The target is an excisionase-family DNA binding domain-containing protein from Brevibacterium.

Target sequence: MSDSPMRPRAYSTTDAAKYLGISRHTLEAWRVQGRGPAYRRLGTGHAARAMYLVEDLDSWIDSLETVGGGR

Starting nanobody (VHH), numbered sequentially along the chain: QVQLVESGGGLVQAGGTLKLSCAASGSEVRIVKLAWYRQAPGKQRELVASILLFGSGSYADSVKGRFTISKDNAENTLYLRMNSLKPEDTAVYYCKAYRLSEDGLYDYWGQGTQVTVSS

Backbone model:
């Protein structure tokens, strides 16, 4: 584990979900639905894994509007 | 269930400095973004500064170079250090927290703290 600030870091689906405060199942479902933060695939074929860059998580959070926004 | 309490507001002369604080408490809900907004009388509430979970901050053009947003994750506290204050910075300042859920992004607001900058 690294506490160093600075560099983009890639997170597994499990770790990204933990950081976002949602379940891994939700994040996987969003991926299937074409929703959620951008991700990269690591590996090939059916073994490819989704990895999330910190900067992509940040950008996605910053792009969201709140639910039910005020009139 | 997030509760936000602002403090640190007050009366200050132009050119002065204030440091606002916002303490977050409540259930163990992951906060993904925090922000300061302000509202002057007769005007719409406007974003002043925001900070993301991984530490990126952004600022309104009107406060860049004068205000600094920061957070202390151990204390669950958001800060706004305001330097070189101007009368046009007079407003009620609000802390805002964002929580992500499977249904989307939800926000929570504090009750505000008054900042008055006299000339």
């Amino acid at each position: 584990m690294s506490d160093s600030p600075m560099r983009p870091r890639a997170y597994s689906t499990t770790d990204a979900a933990k950081y976002l405060g949602i379940s891994r199942h939700t994040l996987e479902a969003w991926r299937v639905q074409g929703r959620g933060p951008a991700y990269r695939r690591l590996g090939t074929g059916h073994a490819a894994r989704a990895m999330y860059l910190v900067e992509d998580l940040d950008s996605w959070i910053d792009s969201l509007e709140t639910v039910g926004g005020g009139r | 269930q997030v509760q936000l309490v602002e403090s640190g507001g007050g009366l200050v002369q132009a050119g002065g400095t204030l440091k606002l604080s916002c303490a977050a408490s409540g259930s163990e809900v992951r906060i993904v973004k925090l922000a300061w907004y302000r509202q002057a009388p007769g005007k719409q509430r406007e974003l002043v500064a925001s900070i993301l979970l991984f530490g990126s901050g952004s600022y309104a053009d009107s406060v860049k170079g004068r205000f600094t947003i920061s957070k202390d994750n151990a204390e669950n506290t958001l800060y706004l250090r305001m330097n070189s204050l101007k009368p046009e910075d007079t407003a009620v300042y609000y802390c805002k927290a964002y929580r992500l859920s499977e249904d989307g992004l939800y926000d929570y607001w504090g009750q505000g703290t008054q900042v008055t900058v006299s000339s």

All structures and effects on binding described here come from a prediction model, not from laboratory measurements.

## L105H

Substituting L to H at position 105, in the nanobody's CDR3, gives a variant predicted to bind more weakly than the starting design, which stays the template. The leucine lies against target L64 and T66 and shares a backbone hydrogen bond with V67. Histidine keeps L64 but trades the others for a hydrogen bond to the E65 backbone. The pose shifts, and despite some new contacts, binder Y98 leaves target T66 and binder L100 leaves target I22 and W30. That lost packing may outweigh the gains.

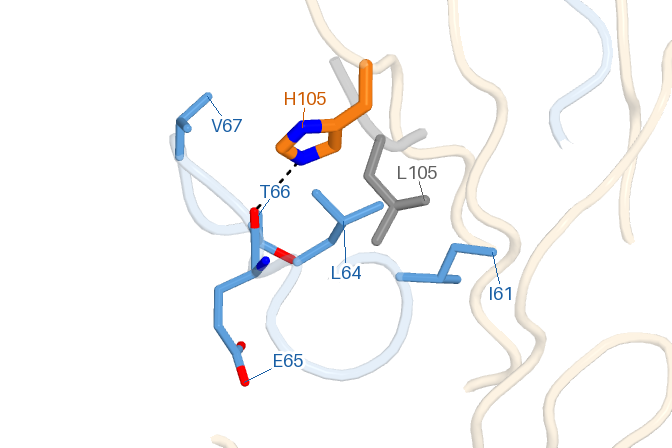
L105H near target I61 and L64 to V67, with the old side chain in gray, the new one in orange and target residues in blue. In every panel, a dashed line is a polar contact in that particular model; the discussion ignores those that don't recur across predictions.

## S56T

Predicted binding is essentially unchanged by S to T at position 56, in CDR2. The serine has no consistent contact with the target, and threonine only grazes target D58, so the extra methyl group seems to have little to do. The template keeps serine.

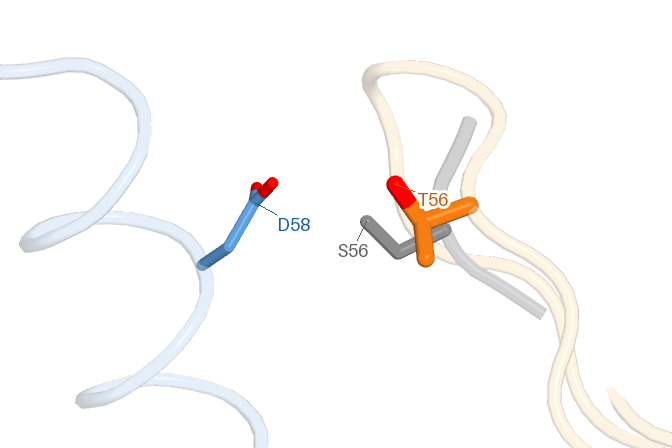
S56T beside target D58.

## R30E

With R to E at position 30, in CDR1, the variant is predicted to bind much more weakly and is dropped. The arginine rests against target Y19 and G21 and hydrogen-bonds to the Y19 backbone at the end of a helix. With glutamate, the model cannot place the nanobody reliably. Exposed carbonyls at a helix end generally welcome a positive hydrogen bond donor, which may explain why an acid fits so poorly.

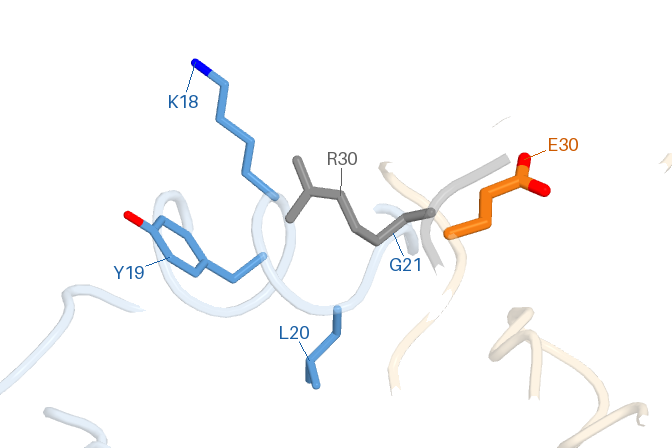
R30E near target K18, Y19, L20 and G21, with the variant overlaid on the template's pose.

## L52F

The substitution L to F at position 52, in CDR2, is predicted to bind much more tightly, and this variant becomes the template. Both side chains sit against D58, I61 and D62 on a target helix, and elsewhere binder R30 loses its packing against target Y19. With no new partners to explain the gain, a plausible reading is that the broad, flat ring covers the same patch more fully.

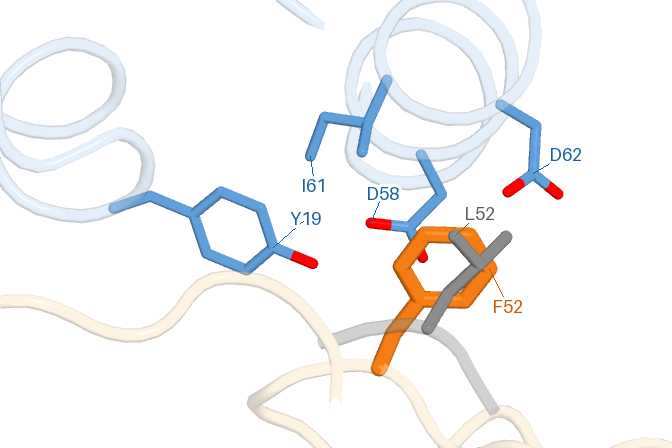
L52F with target Y19, D58, I61 and D62.

## E102D

Shortening a CDR3 acid, E to D at position 102, leaves predicted binding about the same. In the current template, glutamate only brushes target I22, T26 and W30, while aspartate settles against T26. Side-chain length appears to matter little at this lightly engaged position, and glutamate stays.

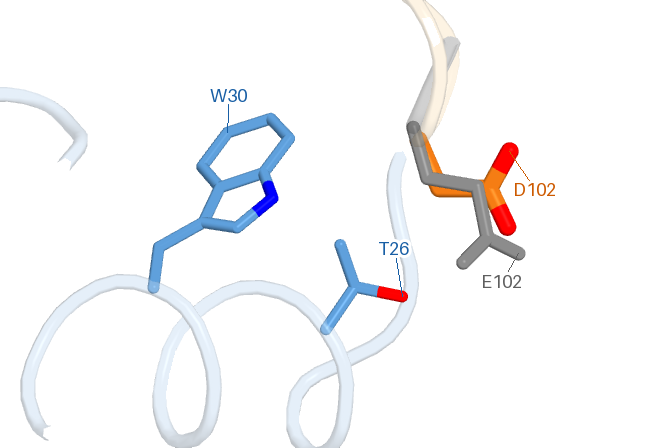
E102D near target T26 and W30.

## G104S

Much weaker binding is predicted for G to S at position 104, in CDR3, so the template keeps glycine. Serine turns a glancing contact with target V67 into a closer one, and the loop gains backbone hydrogen bonds and a salt bridge from binder D103 to target R35. However, binder L100 loses target I22 and W30, and binder Y98 loses target T66. Glycine allows backbone shapes that other residues resist, and the loop may need one to seat its hydrophobic side chains.

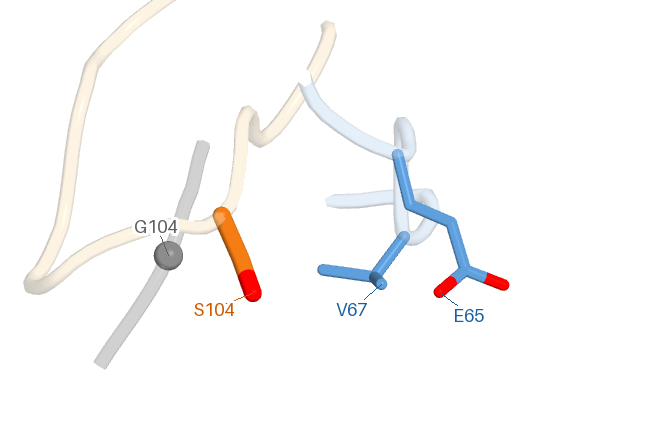
G104S beside target E65 and V67.

## Y98H

Changing Y to H at position 98, in CDR3, yields a variant expected to bind far more weakly, and it is set aside. The tyrosine leans on target T66, whereas histidine finds no lasting partner. Binder L105 loses T66 as well, suggesting that the larger ring both touches the target's C-terminal tail and helps position it against the rest of the loop.

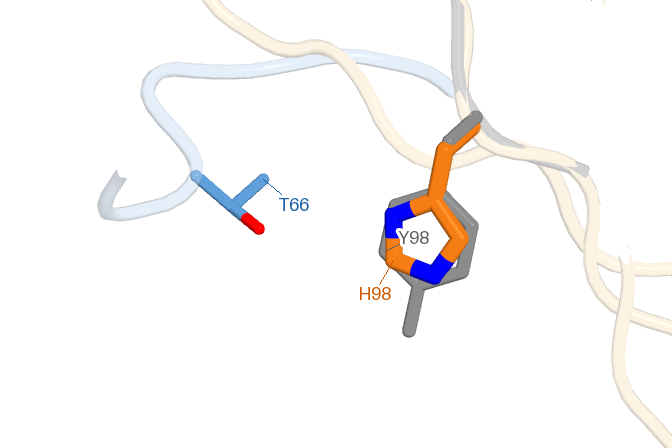
Y98H near target T66.

## F52Y

A variant with F to Y at position 52 is predicted to bind much more weakly than the template, which retains phenylalanine. Tyrosine still meets target D58 and D62 and adds a hydrogen bond to D62, but it loses I61. Accommodating the hydroxyl probably draws the ring away from that hydrophobic residue, which both leucine and phenylalanine reach.

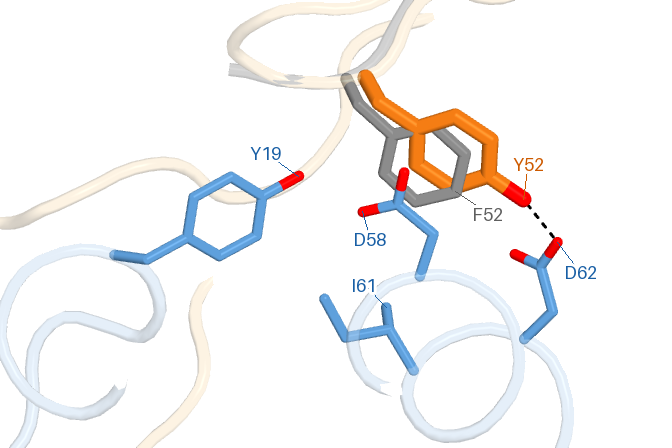
F52Y with target Y19, D58, I61 and D62.

## L100Y

For L to Y at position 100, in CDR3, the model predicts far weaker binding, and the variant goes no further. The leucine nestles in a hydrophobic pocket formed by target L20, I22, W30 and W60. With tyrosine there is no dependable docked arrangement to inspect, but a long, rigid ring with a polar tip is likely a poor match for that space.

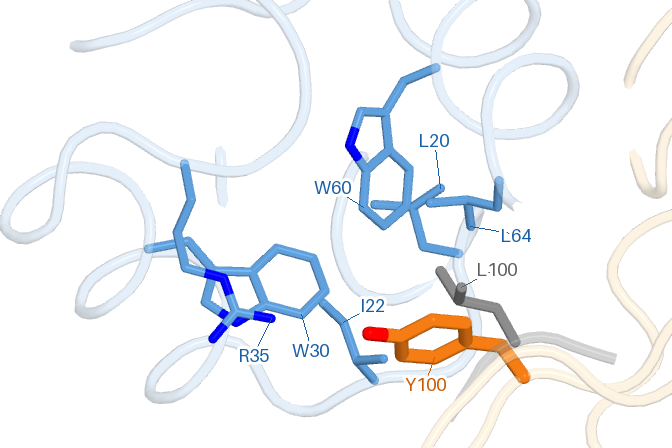
L100Y among target L20, I22, W30, R35, W60 and L64.

## L100P

The variant carrying L to P at position 100 is also predicted to bind much more weakly, so leucine remains. Proline reaches only L20 of the target pocket. Binder R30 and E102 pick up contacts with target Y19 and T26, respectively, but binder Y98 and L105 both lose target T66. Proline is probably too short to fill the pocket, and its constrained backbone may distort CDR3.

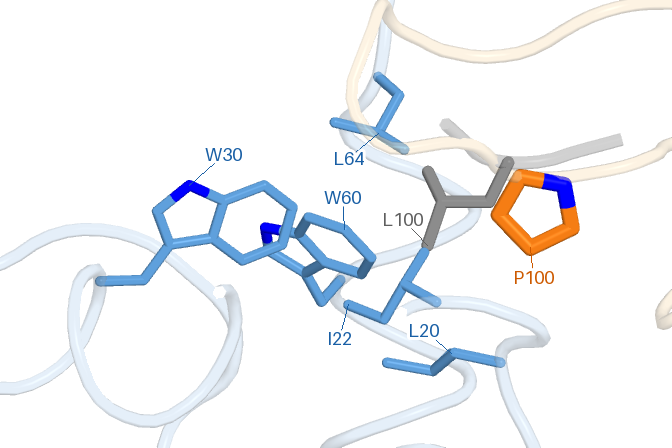
L100P among target L20, I22, W30, W60 and L64.

## L105R

Predicted binding weakens with L to R at position 105, and the template is unchanged. Arginine preserves the contact with target L64 and the backbone bond with V67, while adding hydrogen bonds to T66 and the backbones of I61 and L64. Other CDR3 residues gain contacts too. Yet, as with histidine, binder Y98 parts from target T66 and binder L100 from target I22 and W30. A polar residue here seems to win its bonds at the expense of neighboring packing.

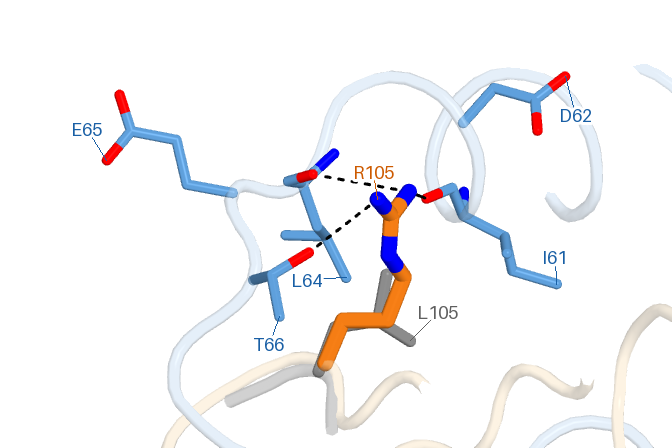
L105R alongside target I61, D62, L64, E65 and T66.

## D107G

Replacing D to G at position 107, in CDR3, makes no appreciable difference to predicted binding. The aspartate rests on target T66, which glycine only skims. Meanwhile, binder Y37, K96 and Y98 form hydrogen bonds to the backbone of R71, the target's last residue. These may offset the loss, or bonds to a presumably mobile chain end may count for little. The template keeps aspartate.

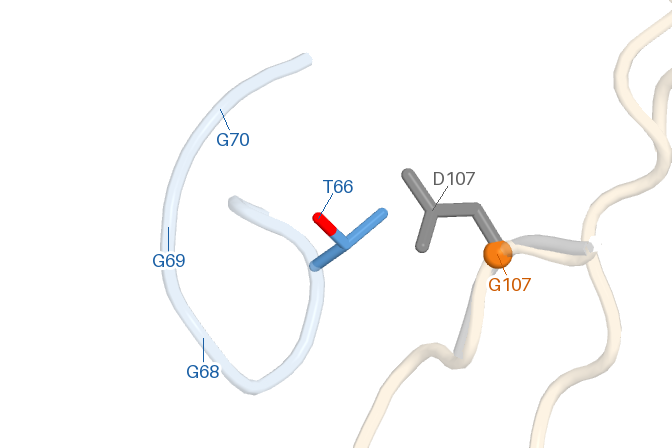
D107G near target T66, G68, G69 and G70.

## G104E

With G to E at position 104, the nanobody is predicted to bind more weakly, and glycine is retained. Glutamate presses against target V67, and binder D103 moves against target W30 and W60. Binder L100 again loses target I22 and W30, and binder V32 loses target L20. The smaller serine fares worse still, so bulk alone is an unlikely cause. Giving up glycine's backbone freedom could account for both results.

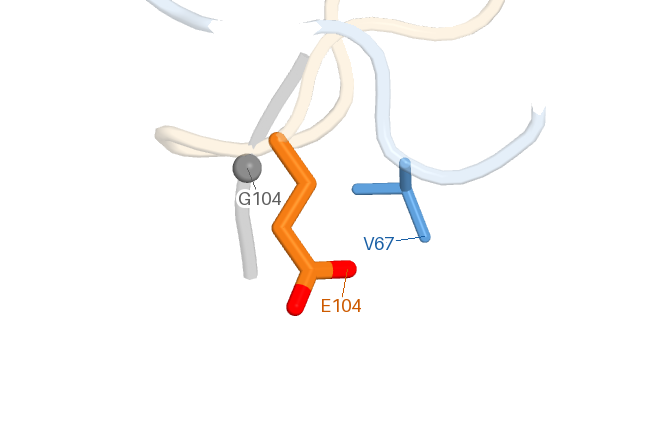
G104E beside target V67.

## F54S

Tighter binding is predicted for F to S at position 54, in CDR2, making this variant the new template. The phenylalanine lies against target R7 and Y19, with a backbone hydrogen bond to R7. Serine gives up R7, stays against Y19, makes a backbone hydrogen bond to it, and also hydrogen-bonds to target D58. A small polar residue apparently lets the loop engage the tyrosine and the acid together, which the bulky ring does not.

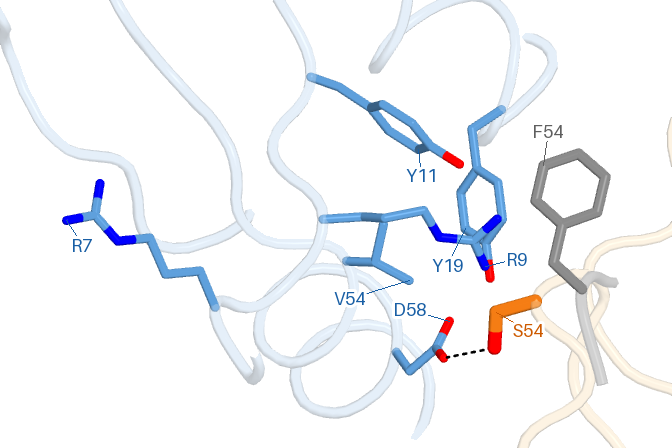
F54S with target R7, R9, Y11, Y19, V54 and D58.

## L100N

The substitution L to N at position 100 is predicted to weaken binding and is not carried forward. Asparagine hydrogen-bonds to the backbone of target L20 but loses leucine's packing throughout the pocket. Binder R30 gains a contact with target Y19, and binder E102 engages target I22 and the S23 backbone, without making up the difference. Since asparagine is close to leucine in size, the pocket seems to need nonpolar character as well as the right shape.

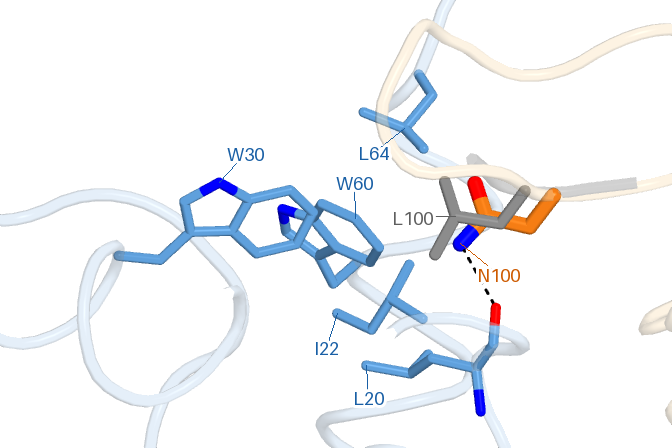
L100N among target L20, I22, W30, W60 and L64.

## S54T

Going from S to T at position 54 gives a variant expected to bind more weakly, so serine stays. Threonine touches target Y19 and V54 but lacks serine's hydrogen bonds to Y19 and D58. Although it still has a hydroxyl, its added methyl group may prevent the close geometry those bonds require.

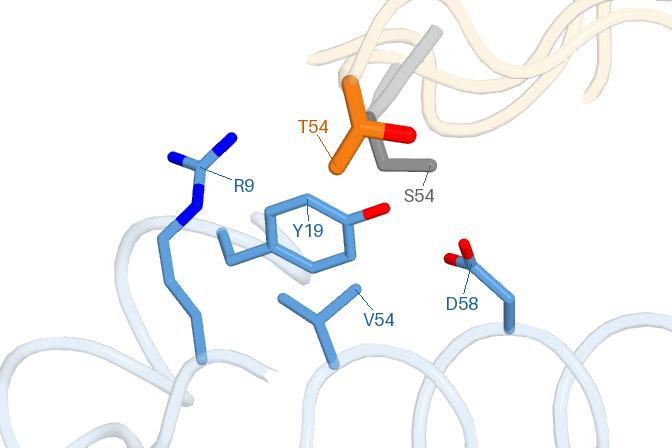
S54T with target R9, Y19, V54 and D58.

## L53W

The variant with L to W at position 53, in CDR2, is predicted to bind about as tightly as the template. Both residues lie against target Y19, and binder R30 regains its own packing there. The larger ring finds no additional partner, which may be why it brings no benefit. Leucine is kept.

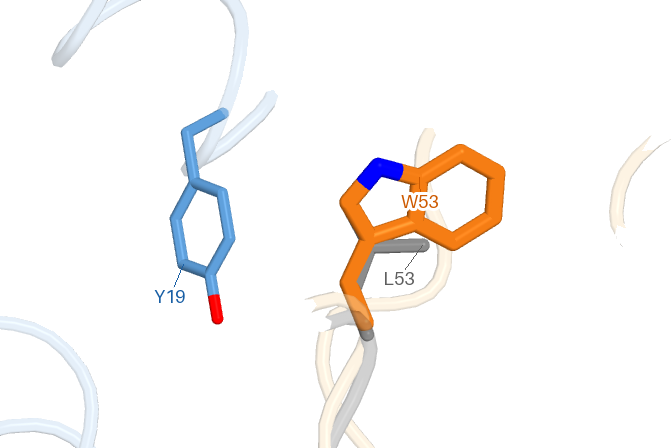
L53W against target Y19.

## L53Y

Predicted binding also holds steady with L to Y at position 53, leaving the template as it is. Tyrosine contacts target Y19 just as leucine and tryptophan do, suggesting that various sizable side chains can serve here.

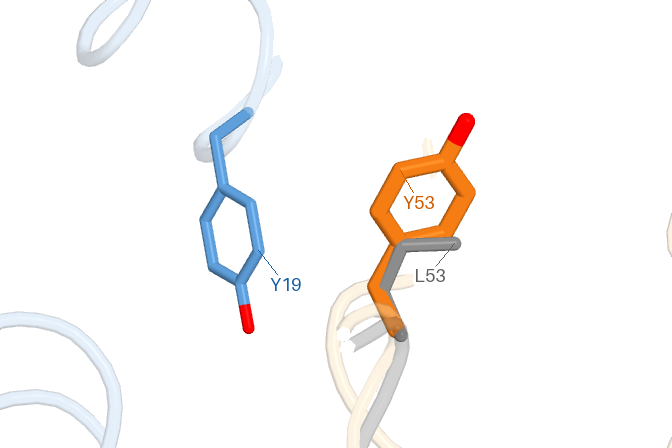
L53Y against target Y19.

## The final design

The best design overall carries L52F and F54S and is predicted to bind much more tightly than the starting nanobody, with a confidently modelled interface.

Final sequence: QVQLVESGGGLVQAGGTLKLSCAASGSEVRIVKLAWYRQAPGKQRELVASIFLSGSGSYADSVKGRFTISKDNAENTLYLRMNSLKPEDTAVYYCKAYRLSEDGLYDYWGQGTQVTVSS

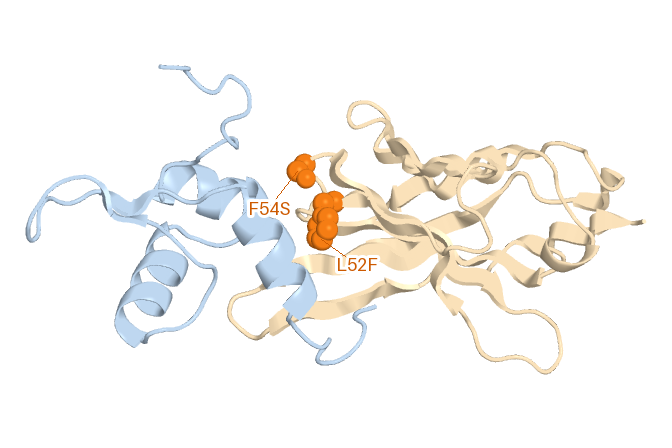
The whole final complex, with the target in pale blue, the binder in pale orange and side chains that differ from the start as orange spheres.

## What this target wants

The predictions favor a hydrophobic anchor in the pocket of target L20, I22, W30 and W60. Leucine at binder position 100 fills that role better than tyrosine, proline or asparagine. Around it, they favor glycine at 104, apparently for loop shape, and Y98 and L105 against the target's tail near T66.

In CDR2, the preference is for phenylalanine at 52, a nonpolar ring over target I61, and serine at 54, small and polar enough to bond with target Y19 and D58. In CDR1, arginine at 30, which bonds to the backbone of target K18 in the final model, is strongly favored over an acid. Binder V32 against target L20 and I61, and the salt bridge from binder K33 to target D62, also feature in the interface, though neither position is varied. Binder positions 53, 56, 102 and 107 tolerate the substitutions tried.

The main trade to avoid is giving up hydrophobic packing at binder positions 52 and 100 for new polar contacts. Variants that do so, whether directly or through a neighboring substitution, are consistently predicted to bind more weakly.